# Reading a nanobody interface through its mutants

The target is a DUF2511 domain-containing protein from Cellulomonas sp. PSBB021.

Target sequence: MFAAVAVLALTSCASESAPTDSISTNGKDLVAAKILEVWPLTVEEGLLECWPDQSVTFTVDDRIYAVNGRARGQLDEHADWADITDIALPGEGVNGSTLDLLDFVSYATNFC

Starting nanobody, numbered sequentially along the chain: EVQLVESGGGLVQAGGSLRLSCVASGIILELHEIAWYRQPPGNERDWVATIVRDAIEYADSVKGRFTVSRDNAKNTLYLQMNSLEPEDTATYYCWDYTAKIWGQGTLVTVSS

Backbone model:
Amino acid sequence: MFAAVAVLALTSCASESAPTDSISTNGKDLVAAKILEVWPLTVEEGLLECWPDQSVTFTVDDRIYAVNGRARGQLDEHADWADITDIALPGEGVNGSTLDLLDFVSYATNFC
Amino acid sequence: EVQLVESGGGLVQAGGSLRLSCVASGIILELHEIAWYRQPPGNERDWVATIVRDAIEYADSVKGRFTVSRDNAKNTLYLQMNSLEPEDTATYYCWDYTAKIWGQGTLVTVSS
């Protein structure tokens, strides 16, 4: 217990921020369970994580993608985060939108 | 041509209410990931709220006071702002994550 050194303990990056929940997320499983109709990402699976501020991220090979509005709203503050659209499959949406991604983002928005 | 046009800003007393509108053209708003952002004078823009399908998220600073709604027939997103405080003073913008388009903004000034 570092009550007297709580200030120094706050300098540890790993100690200052950690997800509050995480789930290994596989696109085939979500489609088979009819949670999603189509898997909208270029990658097959990753780690969906909820953070203390209720941000939701999707991590693939140590790359962190902001998924929900709260996470995407703070991309300026997280140089190591990218937008989930960077790994979205092309969709048939208006003006090139990725309509299949909407279901995944909606799912992630409700995860926290 | 894709456009987002905000309106409804103005001067309001602290504790008051204001409703902003974001009218979209060139897209079907219901099929896009849309957010409200605000930029206080002399400061960086802050995320306010996001709507994706029927999932809505709010920044902690506005939760319980602000409400997002969408009228699909009018292709319009609304931001109902209640219990306004001077720190809510900002230019409010719509942002379309999919089309990568900002609206022009509408100024809200909250005075005591």

Every structure and binding outcome here is predicted by computation, and none is measured.

## CDR2 and the neighborhood of target Arg72

Binder Ala55, in CDR2, rests against target Thr109. What does A55V do?

Prediction: The calculation strongly favors this mutant, which becomes the current lead. Val55 keeps Thr109 and takes over the contact with target Ser106 from binder Val52. Its branched side chain probably fills space along the helix that alanine leaves open.

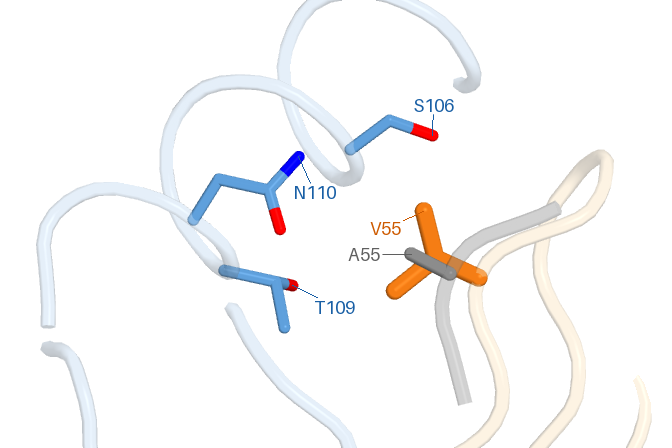
A55V, with the old side chain gray, the new one orange, and target Ser106, Thr109 and Asn110 blue. Throughout, dashed lines are the polar contacts of just the one model drawn; the text follows the consensus of the predictions, so the two can differ.

In CDR1, binder Glu33 forms a salt bridge with target Arg72 and touches Leu102. In CDR3, Tyr97 lies against the same arginine. How does E33D with Y97F fare?

Prediction: The pair is predicted to weaken binding. Both new residues keep the old partners, so the contacts do not explain the decline.

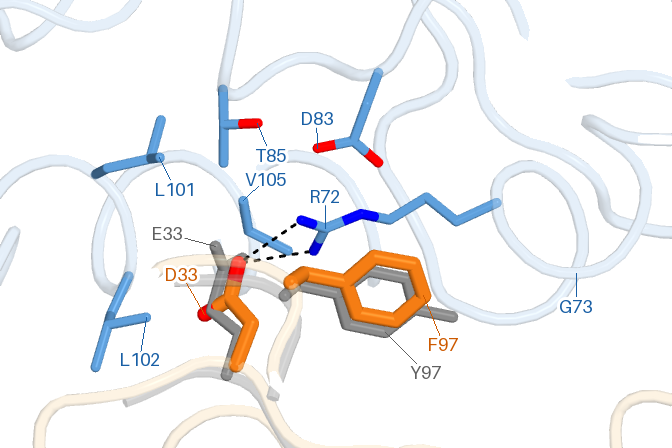
E33D and Y97F with target Arg72, Asp83 and Leu102.

Binder Val52, in CDR2, meets target Leu102 and Val105. What follows from V52L?

Prediction: Modelled binding is much weaker. Leu52 adds target Ser106, but binder Glu33 and Arg53 lose Leu102, and binder Val55 loses Ser106. The longer side chain may hold its neighbors away from the helix.

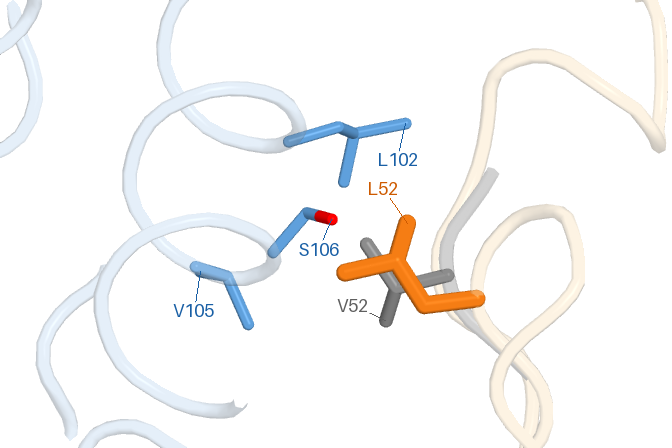
V52L beside target Leu102, Val105 and Ser106.

Binder Leu31, in CDR1, sits against target Leu99. What is expected of L31V?

Prediction: Computed binding is essentially unchanged, and the current lead stays. Val31 keeps Leu99 and makes a backbone hydrogen bond to target Thr98, so a smaller side chain seems adequate here.

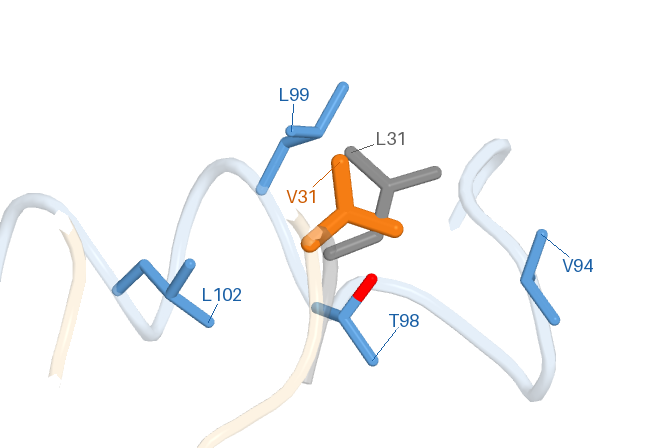
L31V near target Val94, Thr98 and Leu99.

Binder Tyr97 leans on target Arg72. What does Y97F do alone?

Prediction: It is disfavored by the calculation. Phe97 still touches Arg72, leaving no clear reason why removing the hydroxyl matters. This replacement could account for the earlier result with E33D.

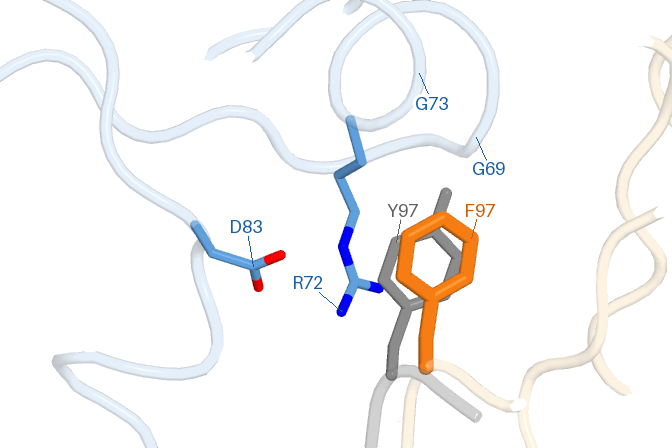
Y97F with target Gly69, Arg72 and Gly73.

Binder Glu33 pairs with target Arg72 and touches Leu102. Glu57, in CDR2, contacts target Thr109 and hydrogen-bonds to Asn68 and the Gly69 backbone. What happens with E33Q plus E57H?

Prediction: The mutant is predicted to weaken binding greatly. It cannot be placed reliably on the target, so its contacts are unknown. Losing both negative charges near target arginines may contribute, but neither replacement can be singled out.

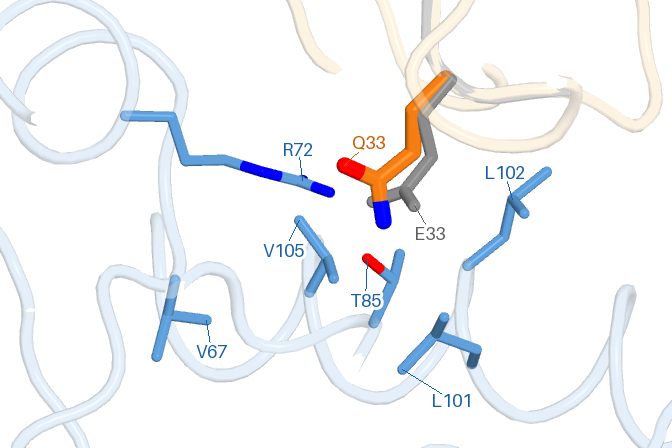
E33Q, laid onto the earlier design's pose, with target Arg72, Thr85 and Leu102.

Binder Leu31 touches target Leu99, and binder Tyr97 touches target Arg72. How does L31H with Y97F compare?

Prediction: The calculation finds little difference from the current lead, which is retained. Both contacts persist. Since Y97F alone is disfavored, His31 may offset its cost, though the contacts do not show how.

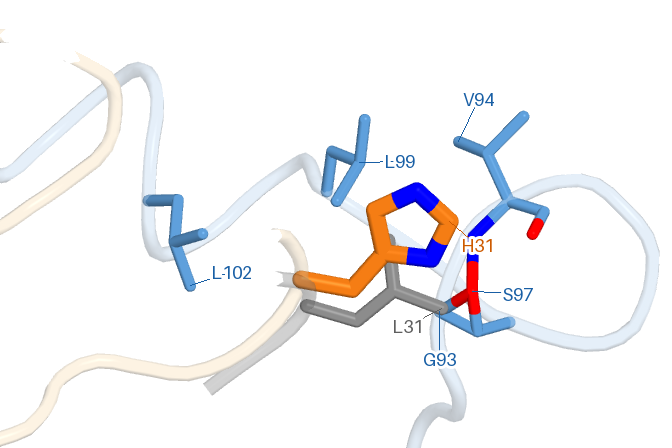
L31H near target Val94, Ser97 and Leu99.

Binder Glu33 reaches both charged Arg72 and nonpolar Leu102 on the target. What does E33I bring?

Prediction: Computed binding weakens sharply. Ile33 touches both residues but cannot form the salt bridge, suggesting that nonpolar contact is a poor substitute for the carboxylate.

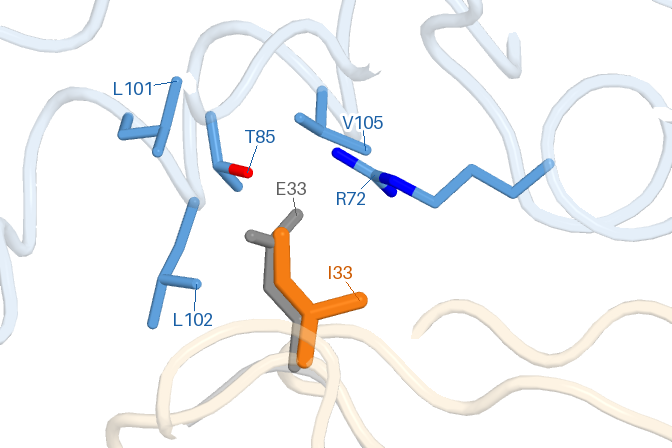
E33I with target Arg72, Leu101 and Leu102.

## The target surface around Asp103 and Asn68

Binder Leu31 contacts target Leu99, while Arg53, in CDR2, lies on target Leu102 and forms a salt bridge with Asp103. What comes of L31Y with R53P?

Prediction: The calculation disfavors the pair. Tyr31 keeps Leu99 and Pro53 keeps Leu102, but the salt bridge disappears. Binder Val52 and Val55 also lose target Leu102 and Ser106, respectively. Proline's lack of charge and restricted backbone are plausible causes, although Tyr31 may contribute.

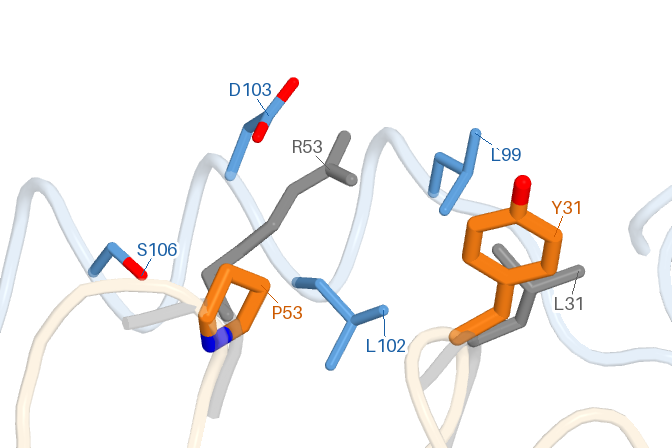
L31Y and R53P with target Leu99, Leu102 and Asp103.

Binder Arg53 spans target Leu102 and Asp103. How does R53Y fare?

Prediction: A large loss of binding is predicted, and no dependable arrangement of the complex emerges. Tyrosine cannot balance the charge of Asp103, which may be the reason.

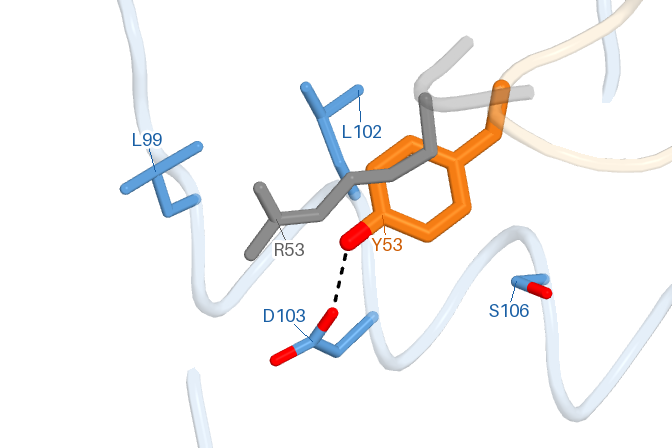
R53Y near target Leu102, Asp103 and Ser106.

Binder Glu57 touches target Asn68 and Thr109, with hydrogen bonds to Asn68 and the Gly69 backbone. What does E57Y do?

Prediction: It is predicted to strengthen binding and joins A55V in the current lead. The binder shifts, and Tyr57 lies against target Gln54, Arg70 and Thr109 while hydrogen-bonding to Asn68 and the Arg70 backbone. The ring probably covers more surface without giving up polar bonding.

Binder Glu33 trades its Arg72 salt bridge and Leu102 contact for contact with Asn68 and a hydrogen bond to the Gly69 backbone. In the binder framework, Trp47 gains target Gln54, and Glu44 no longer sits near the like-charged target Asp76.

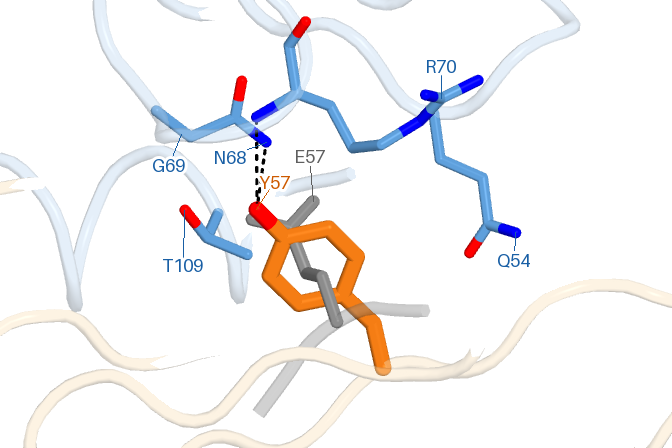
E57Y among target Gln54, Asn68, Arg70 and Thr109.

## The CDR loops and target Gly69 to Gly73

Binder Leu31 still meets target Leu99, and binder Tyr97 now rests on target Gly69. What is expected of L31I with Y97S?

Prediction: This mutant is heavily disfavored by the calculation. Ile31 keeps Leu99, but Ser97 only grazes target Gly69 and Arg72, and binder Tyr57 loses its bond to the target Arg70 backbone. Serine may be too small and polar here, although its effect is not isolated.

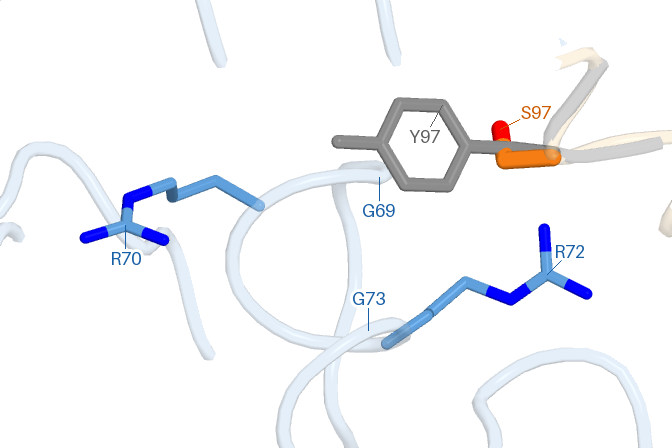
Y97S with target Gly69, Arg70 and Arg72.

In the shifted pose, binder Arg53 touches target Leu102 and Ser106 and still pairs with Asp103. What does R53Y do in this setting?

Prediction: It is predicted to weaken binding. Of those partners, Tyr53 keeps only Leu102. Binder Val52 exchanges target Leu102 for Thr109, and binder Tyr57 loses its bond to the Arg70 backbone. Every replacement tried at position 53 removes the positive charge, pointing to a role for the salt bridge.

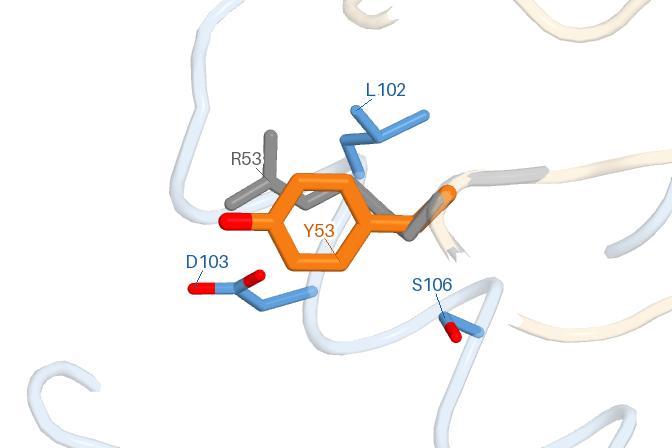
R53Y beside target Leu102, Asp103 and Ser106.

Binder His32, in CDR1, just brushes target Leu102. How does H32F compare?

Prediction: Expected binding stays about level, and the replacement is not carried forward. Phe32 reaches target Val94, a contact that apparently adds little.

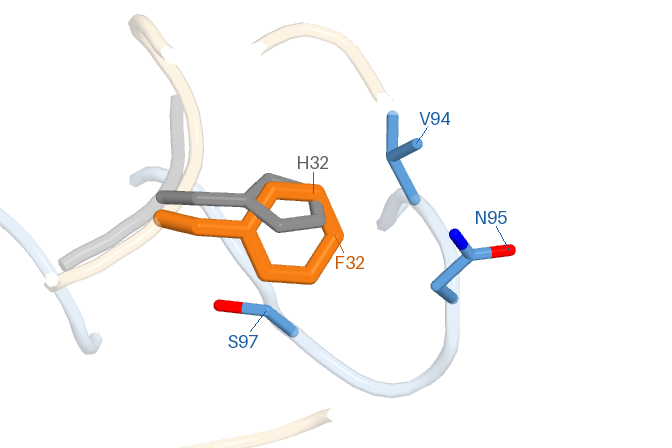
H32F near target Val94, Asn95 and Ser97.

Binder Tyr57 contacts target Gln54, Arg70 and Thr109 and hydrogen-bonds to Asn68 and the Arg70 backbone. Lys100, in CDR3, has no consistent partner. What follows from Y57F with K100Y?

Prediction: The calculation strongly disfavors the pair. Phe57 retains Gln54 and Thr109 but loses Arg70 and the hydrogen bonds. Tyr100 hydrogen-bonds to target Arg72, and binder Val52 gains Thr109 and a backbone bond to target Ser106. The missing hydroxyl at 57 is a likely cause, but K100Y may share the responsibility.

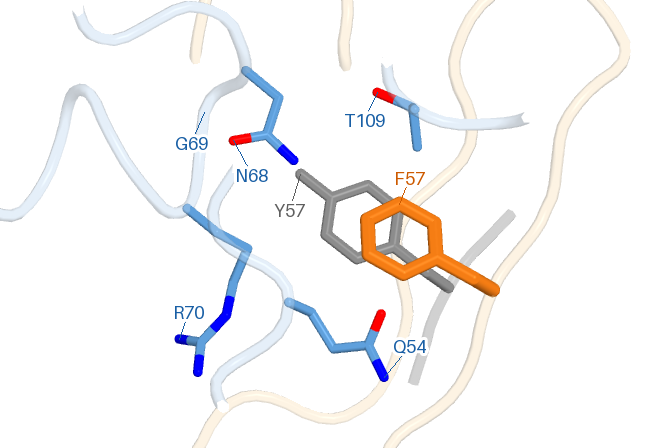
Y57F with target Gln54, Asn68, Arg70 and Thr109.

Binder Leu29, in CDR1, makes no lasting target contact, while binder Tyr97 rests on target Gly69. What comes of L29I with Y97V?

Prediction: Modelled binding strengthens, and both replacements enter the current lead. Ile29 still lacks a regular partner, while Val97 meets target Gly69 and Arg72. Binder Trp95 gains target Gly73, and binder Lys100 forms a salt bridge with target Asp83. Binder Tyr57 gives up target Gln54 but bonds to the Gly69 backbone. Compact valine may let CDR3 settle closer, though a contribution from Ile29 cannot be excluded.

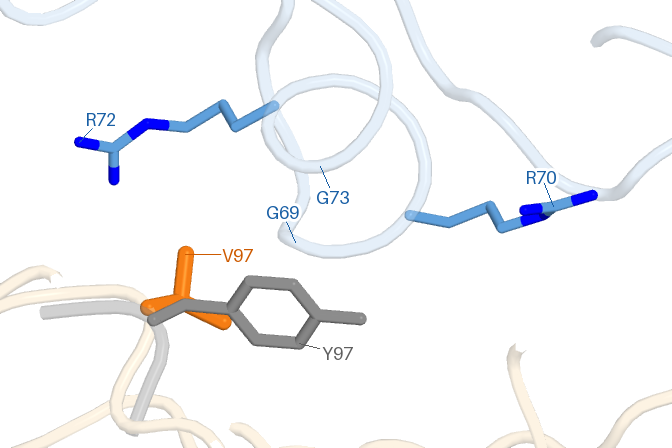
Y97V beside target Gly69, Arg72 and Gly73.

Binder Glu33 now hydrogen-bonds to the backbone of target Gly69. What does E33T do?

Prediction: Binding is predicted to weaken greatly. The nanobody adopts a different pose, with Thr33 only skimming target Glu49 and Ile64. Glutamate's reach and carboxylate probably help position the binder even without the Arg72 salt bridge.

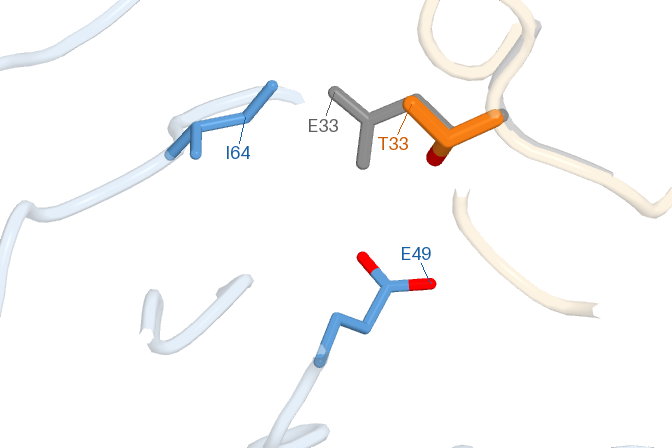
E33T, with the old binder laid onto the new pose, near target Glu49 and Ile64.

Binder Leu31 lies against target Leu99, and Ala99, in the binder's CDR3, has no persistent contact. How does L31N with A99P fare?

Prediction: The pair is favored by the calculation and is carried forward. Asn31 keeps target Leu99, Pro99 lightly brushes target Asn95, and binder Thr98 gains a hydrogen bond to target Arg72. Proline may steady CDR3 for that bond, but the two replacements are not tested separately.

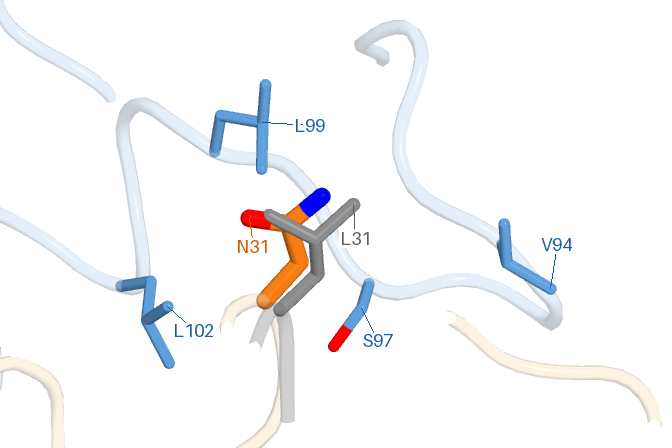
L31N near target Val94, Ser97 and Leu99.

## The whole interface

The best design overall carries L29I, L31N, A55V, E57Y, Y97V and A99P. It is predicted to bind far better than the starting nanobody, and its interface is modelled with confidence.

Final sequence: EVQLVESGGGLVQAGGSLRLSCVASGIIIENHEIAWYRQPPGNERDWVATIVRDVIYYADSVKGRFTVSRDNAKNTLYLQMNSLEPEDTATYYCWDVTPKIWGQGTLVTVSS

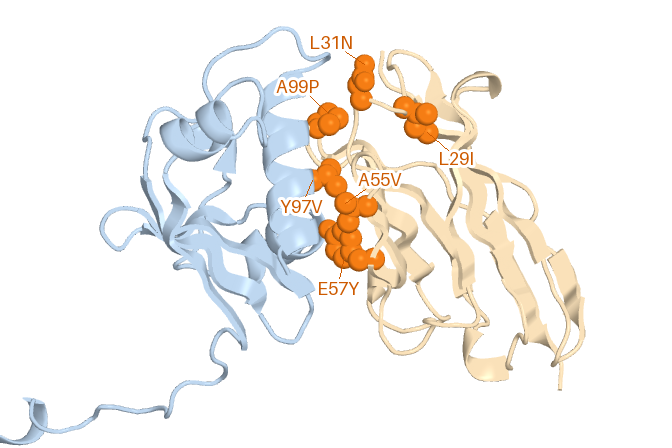
The final complex, with the target pale blue, the binder pale orange, and side chains that differ from the start as orange spheres.

The predictions favor a binder whose CDR2 fits closely along the target helix from Leu102 to Asn110. That means compact valines at binder positions 52 and 55, with arginine at 53 facing target Asp103. At target Asn68 to Arg70, they favor a tyrosine at binder position 57, offering both a ring and a hydroxyl, and a glutamate at 33 to accept a backbone hydrogen bond.

In CDR3, the favored arrangement places Trp95 and Val97 against target Gly69, Arg72 and Gly73, with binder Thr98 bonding to Arg72 and binder Lys100 pairing with Asp83. This evidence comes from paired replacements, so individual roles are less certain. Binder positions 31 and 32 appear more tolerant.

The calculations argue against enlarging binder Val52 to leucine, removing the charge at 33 or 53, or changing Tyr97 to phenylalanine. Less directly, they also disfavor serine at 97 and loss of the hydroxyl at 57.